# Shaping a minibinder against a JAB domain protein

The target is a JAB domain-containing protein from Pseudomonadota, and the binder is a helical minibinder of 87 residues.

Target sequence: MLDNTLLANIYAHGEKTYPEESCGFIAADGTVYEGTNIQNDLNKRDPALYPRTAKNGYSFSIKDVRALEGSFSSANPATIIYHSHPDVGAYFSSEDKDKALYMGEPIYDVNYLVADINNGCARGAKLFAYRNGDYTCIAQYDAHGFLQTETE

Starting design: SLRERLKDRLKEMAEELGSAIYLAIYKILEKRKNFSPDELRLIVRFFALLEADPHDEYEIAELMAGVPGSEFLFKTPEMAEVMRAHQ

The binder's third helix lays Val44, Phe47, Ala48 and Glu51 against Tyr102 in a target loop, while its Arg45 forms a salt bridge with target Glu69. Helix 1 leans on target Met103. Binder Pro54 and His55 reach from a loop toward target Tyr50 and Phe60, and Leu63 in helix 4 rests against target Val65, Arg66 and Glu69.

All structures and outcomes here are computed predictions of the interface, not measurements. Each mutant is built on, and compared with, the best design so far, called the template.

## 1. p.Arg45His

Problem: What does p.Arg45His do in binder helix 3?

Solution: The modelled interface deteriorates, and the mutation is dropped. Histidine hydrogen-bonds to target Glu69 and Tyr108, but the salt bridge to Glu69 disappears and the binder shifts. A short, mostly neutral ring probably cannot replace a positive charge here.

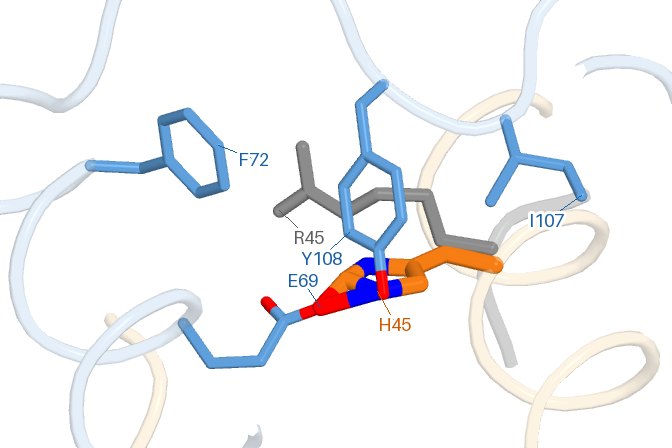
Binder p.Arg45His, with the old side chain gray, the new one orange, and target Glu69, Ile107 and Tyr108 blue. Here and below, any dashes link polar atoms that lie close in one sampled model; the discussion ignores those that don't recur across predictions.

## 2. p.Arg9Ala + p.Ala48Arg + p.Leu63Ile

Problem: How does p.Arg9Ala + p.Ala48Arg + p.Leu63Ile, spanning helices 1, 3 and 4, fare?

Solution: Predicted affinity is about the same, so the template stays. Binder Arg48 adds a hydrogen bond to the backbone of target Asp98, and Ile63 trades target Val65 for Ile62. However, binder Ala9 only grazes target Met103, and Glu51 loses its hydrogen bond to target Tyr102. Gains and losses may cancel.

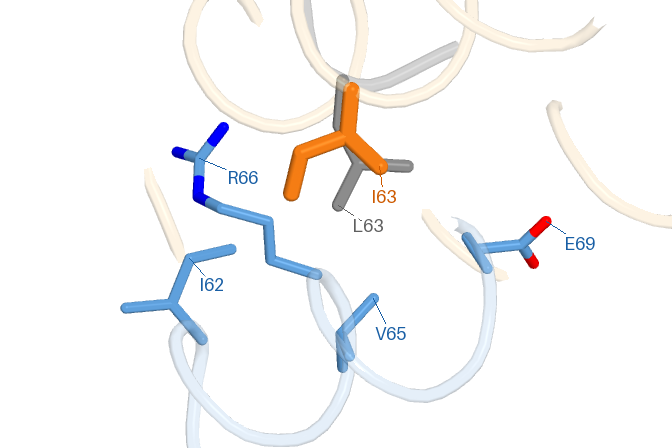
Binder p.Leu63Ile beside target Ile62, Val65, Arg66 and Glu69.

## 3. p.His55Glu

Problem: What follows when p.His55Glu puts an acid in the binder's loop?

Solution: The modelled interface holds level, and histidine is retained. Its hydrogen bonds to the target backbone at Phe60 and Ile62 give way to a salt bridge with target Arg45, which binder Asp53 and Asp56 also engage. The lost bonds and the nearby negative charge of target Asp46 plausibly offset this gain.

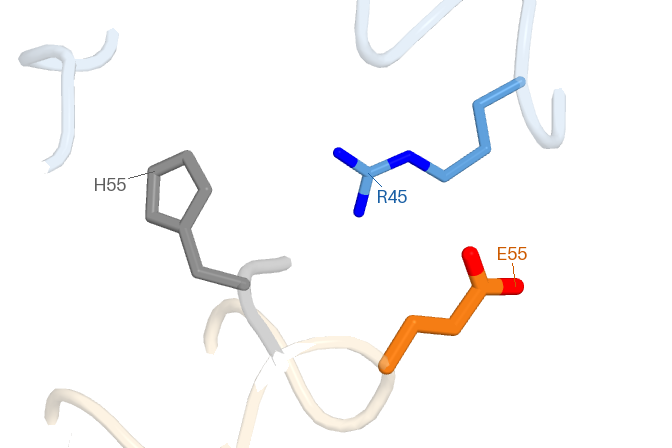
Binder p.His55Glu near target Arg45, with the old binder laid onto the new pose.

## 4. p.Val44Phe

Problem: How does helix 3 respond to the larger side chain of p.Val44Phe?

Solution: The modelled interface improves, and this mutant becomes the template. Valine touches only target Tyr102, whereas phenylalanine also reaches Glu105 and Pro106. The broad ring probably helps by covering more of that target loop.

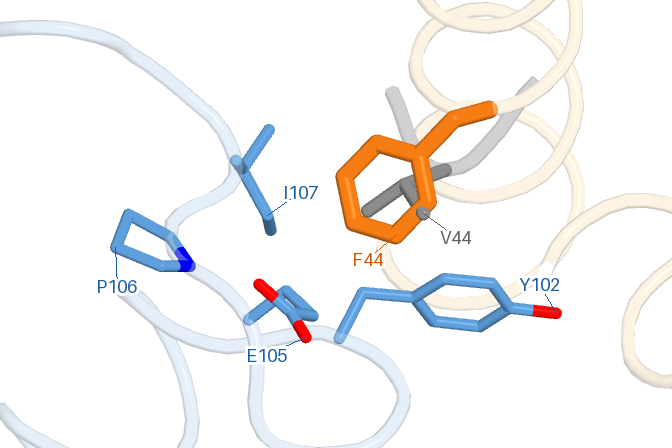
Binder p.Val44Phe with target Tyr102, Glu105 and Pro106.

## 5. p.Asp53Tyr

Problem: What comes of p.Asp53Tyr in the loop after helix 3?

Solution: Predicted affinity is higher, so Tyr53 joins Phe44 in the template. Aspartate scarcely reaches target Val65, but tyrosine lies against both Ile62 and Val65 and hydrogen-bonds to the backbone of target Phe60. A ring tipped with a hydroxyl seems well matched to a nonpolar patch bordered by exposed backbone.

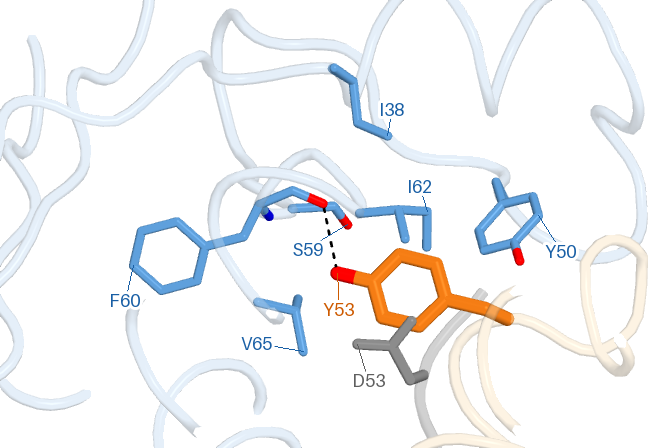
Binder p.Asp53Tyr among target Tyr50, Phe60, Ile62 and Val65.

## 6. p.Leu63Ala

Problem: What is the effect of trimming a helix 4 side chain with p.Leu63Ala?

Solution: Little changes in predicted affinity, and the template stands. Alanine keeps leucine's contact with target Arg66 but gives up Val65 and Glu69. Binder Val67 now touches target Glu69, perhaps compensating.

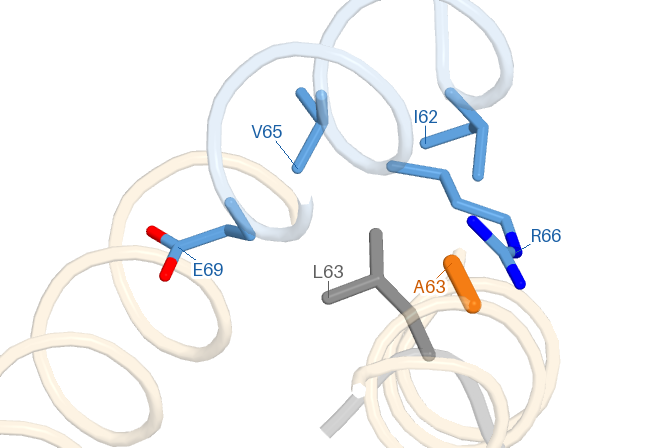
Binder p.Leu63Ala facing target Val65, Arg66 and Glu69.

## 7. p.Leu63Val

Problem: How does p.Leu63Val behave at the same position?

Solution: The modelled interface is essentially unchanged, so leucine stays. Valine meets target Val65, Arg66 and Glu69 just as leucine does, suggesting that the extra length adds little.

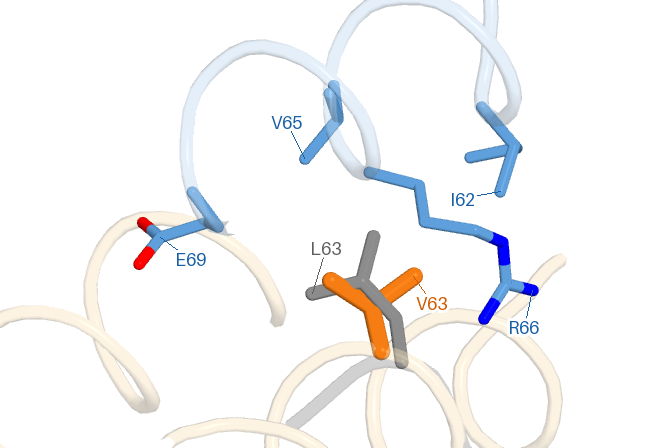
Binder p.Leu63Val alongside target Val65, Arg66 and Glu69.

## 8. p.Phe47Arg + p.Tyr53Ser + p.His55Gln

Problem: What happens with p.Phe47Arg + p.Tyr53Ser + p.His55Gln in helix 3 and the following loop?

Solution: Predicted affinity is far lower, and the mutant is discarded. In the template, binder Phe47 touches target Tyr102, Tyr53 covers target Ile62 and Val65, and His55 hydrogen-bonds to target Arg45 and Asp46. The mutant cannot be placed reliably, so its contacts are unknown. Losing the large rings is a plausible cause, but no single mutation can be blamed.

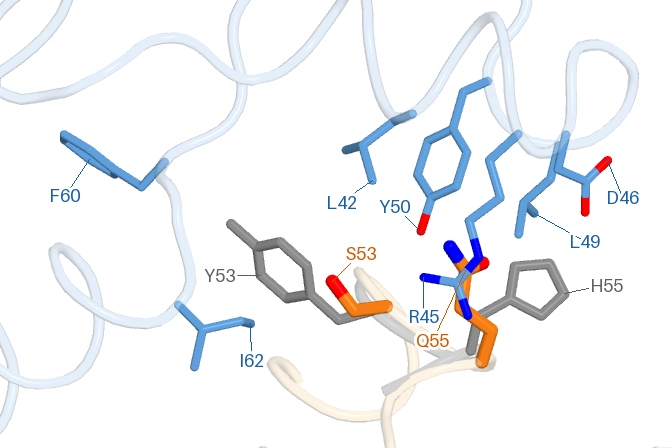
Binder p.Tyr53Ser + p.His55Gln laid onto the earlier pose, near target Arg45, Asp46, Phe60 and Ile62.

## 9. p.Glu51Leu

Problem: Where does p.Glu51Leu, a nonpolar swap in helix 3, lead?

Solution: The modelled interface deteriorates, so glutamate remains. Leucine still touches target Tyr102 but cannot hydrogen-bond to it, and binder Ala48 loses contact with that residue. The tyrosine appears to favor a polar partner here.

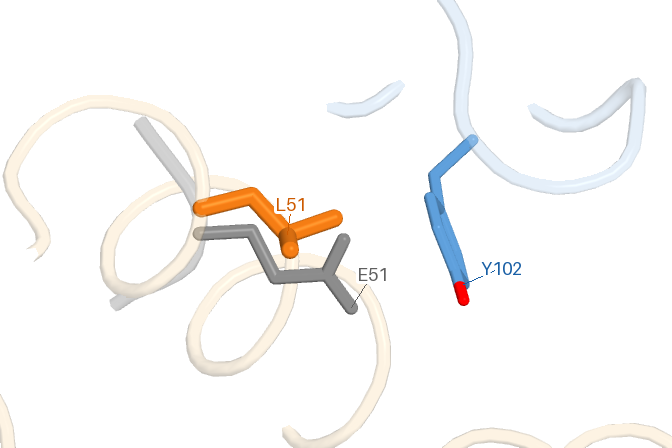
Binder p.Glu51Leu next to target Tyr102.

## 10. p.Arg5Met

Problem: What does removing a helix 1 charge through p.Arg5Met do?

Solution: Predicted affinity hardly moves, and the template is kept. Methionine stays against target Met103 but lacks arginine's hydrogen bond to that backbone and its salt bridge with target Glu105. These polar links apparently contribute little.

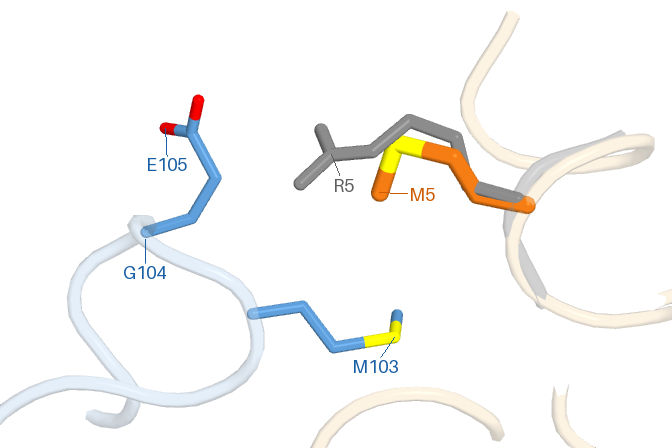
Binder p.Arg5Met by target Met103, Gly104 and Glu105.

## 11. p.Phe47Tyr

Problem: How does the hydroxyl added by p.Phe47Tyr play out in helix 3?

Solution: Lower predicted affinity rules this mutant out. Either ring touches target Tyr102, but with tyrosine, binder Ala48 and Glu51 lose their hold on that residue, hydrogen bond included. Although binder Leu6 gains contact there, the hydroxyl seems to unsettle the surrounding arrangement.

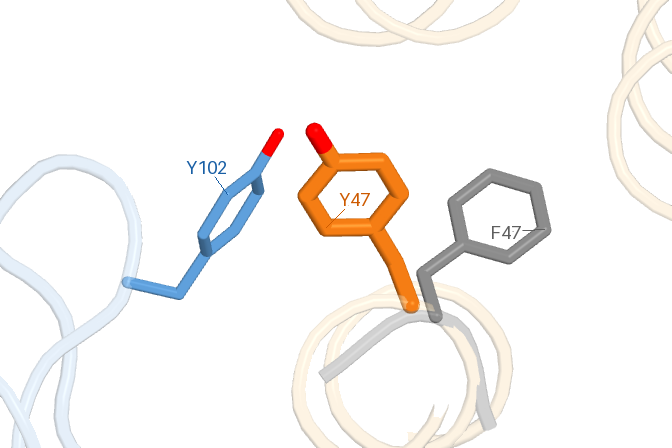
Binder p.Phe47Tyr beside target Tyr102.

## 12. p.Leu6Tyr + p.Arg45Tyr + p.Met64Tyr

Problem: What results from p.Leu6Tyr + p.Arg45Tyr + p.Met64Tyr in binder helices 1, 3 and 4?

Solution: The modelled interface deteriorates sharply, and none is kept. Binder Tyr6 still touches target Met103, and Tyr64 hydrogen-bonds to target Glu69 where methionine simply rested. Binder Tyr45 meets target Ile107 but loses Tyr108 and the Glu69 salt bridge. The missing charge is a likely contributor, as in mutant 1, though it is not isolated here.

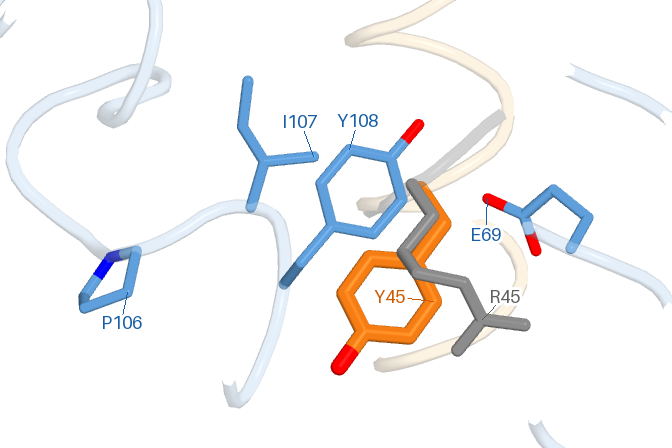
Binder p.Arg45Tyr with target Glu69, Ile107 and Tyr108.

## 13. p.Asp56Tyr

Problem: How does the binder's loop take p.Asp56Tyr?

Solution: Predicted affinity stays level, so aspartate is retained. Its salt bridge with target Arg45 becomes a hydrogen bond, and the ring touches target Leu42 and Ile62. This looks like an even trade of charge pairing for nonpolar contact.

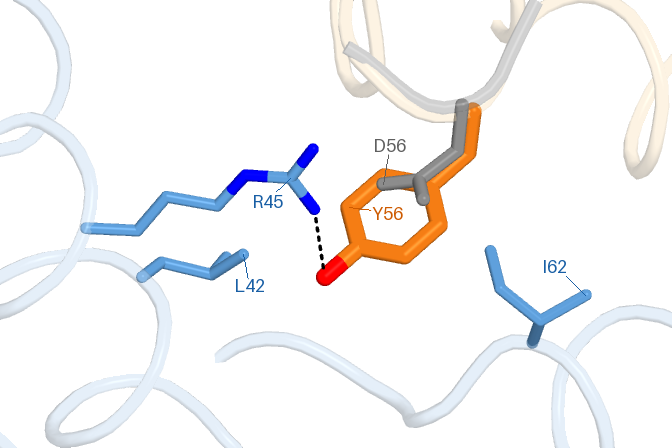
Binder p.Asp56Tyr amid target Leu42, Arg45 and Ile62.

## 14. p.Arg45Lys + p.Phe47Leu + p.Leu63Ile

Problem: What does p.Arg45Lys + p.Phe47Leu + p.Leu63Ile bring to binder helices 3 and 4?

Solution: The modelled interface improves, and all three enter the template. Binder Lys45 preserves the salt bridge to target Glu69 and the contact with Tyr108, while adding close packing against Glu69 and Ile107. Binder Leu47 still meets target Tyr102, and Ile63 keeps leucine's partners. Such similar contacts do not reveal which mutation matters.

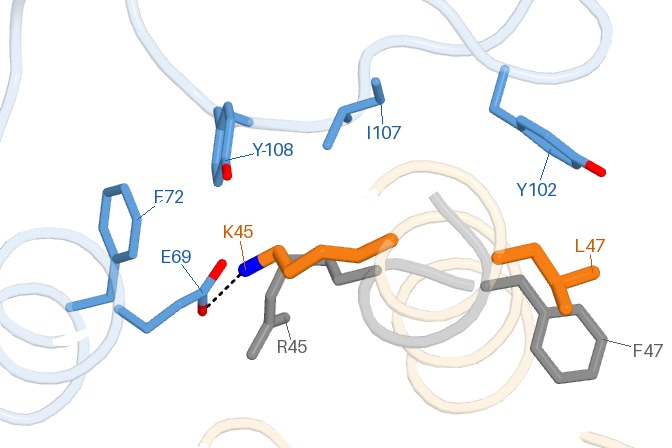
Binder p.Arg45Lys + p.Phe47Leu with target Glu69, Tyr102, Ile107 and Tyr108.

## 15. p.Lys45Arg

Problem: What happens when p.Lys45Arg alone restores the binder's arginine?

Solution: There is no clear change in predicted affinity, and lysine stays. Both residues pair with target Glu69 and lie against Ile107 and Tyr108. Either long, positive side chain seems to serve, so the previous gain probably owes more to binder position 47, position 63 or both.

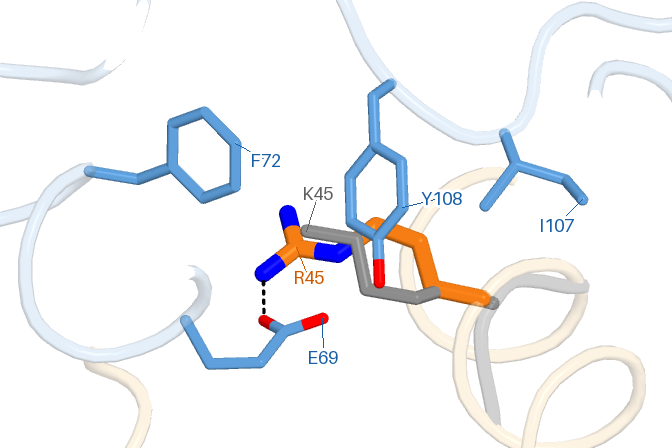
Binder p.Lys45Arg near target Glu69, Ile107 and Tyr108.

## 16. p.Ala48Val

Problem: How does the added bulk of p.Ala48Val sit in helix 3?

Solution: The modelled interface is comparable, leaving alanine in place. Valine touches the same target residues, Tyr102 and Ile107. Elsewhere, binder Arg5 and Arg41 gain hydrogen bonds to the target backbone while His55 loses its bond to target Asp46, with no evident net benefit.

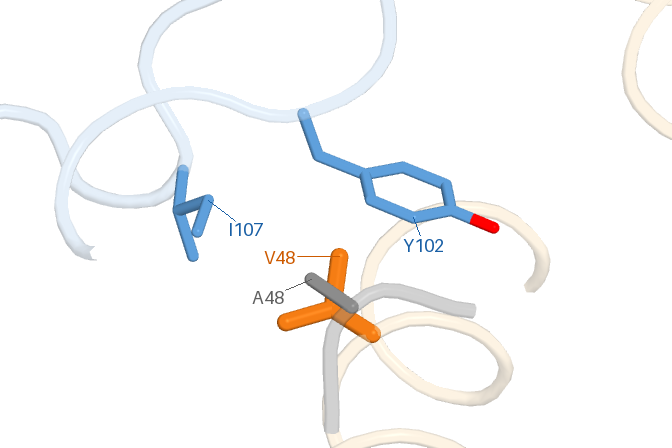
Binder p.Ala48Val against target Tyr102 and Ile107.

## 17. p.Leu47Met

Problem: What does the more flexible side chain of p.Leu47Met do in helix 3?

Solution: Predicted affinity is much the same, and leucine remains. Both rest against target Tyr102, which apparently accepts either medium-sized nonpolar neighbor.

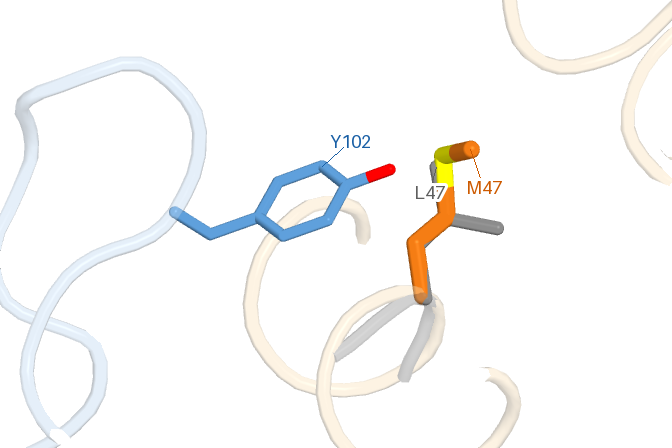
Binder p.Leu47Met alongside target Tyr102.

## 18. p.Gly18Asn

Problem: What follows from p.Gly18Asn in the loop after helix 1?

Solution: The modelled interface neither improves nor deteriorates appreciably, so glycine is kept. Neither residue makes lasting contact with the target, which probably explains the indifference.

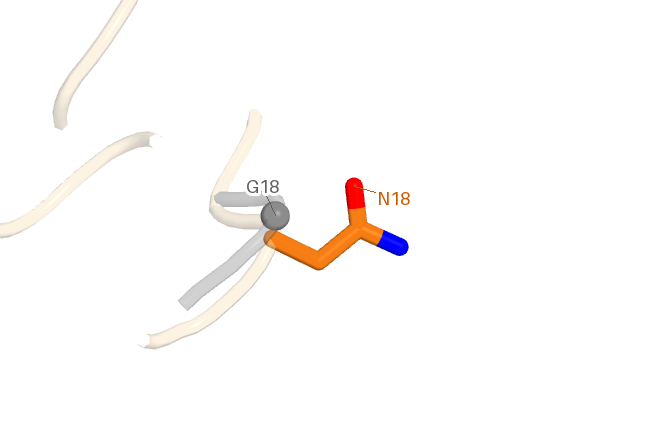
Binder p.Gly18Asn, with no target residue near enough to draw.

## The final design and what the target wants

Mutant 14 is the best design overall, with a confidently modelled interface and far higher predicted affinity than the start. It carries p.Val44Phe + p.Arg45Lys + p.Phe47Leu + p.Asp53Tyr + p.Leu63Ile.

Final design: SLRERLKDRLKEMAEELGSAIYLAIYKILEKRKNFSPDELRLIFKFLALLEAYPHDEYEIAEIMAGVPGSEFLFKTPEMAEVMRAHQ

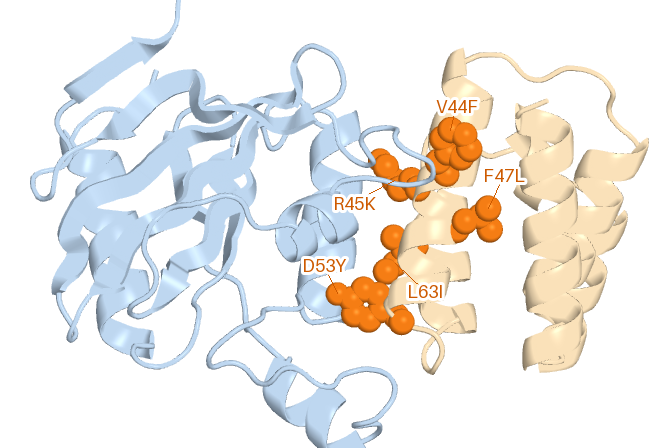
The final complex, with the target pale blue, the binder pale orange and side chains that differ from the start as orange spheres.

The predictions favor a binder whose third helix gathers around target Tyr102, with phenylalanine at 44, leucine or methionine at 47, alanine or valine at 48, and a hydrogen-bonding glutamate at 51. They also favor lysine or arginine at binder position 45 to pair with target Glu69, and tyrosine at 53 to cover target Ile62 and Val65 while reaching the Phe60 backbone.

Binder positions 5, 18, 55, 56 and 63 tolerate the single mutations tried. The changes to avoid, by these predictions, are removing the positive charge at 45, placing tyrosine at 47, and replacing the glutamate at 51 with a nonpolar residue such as leucine.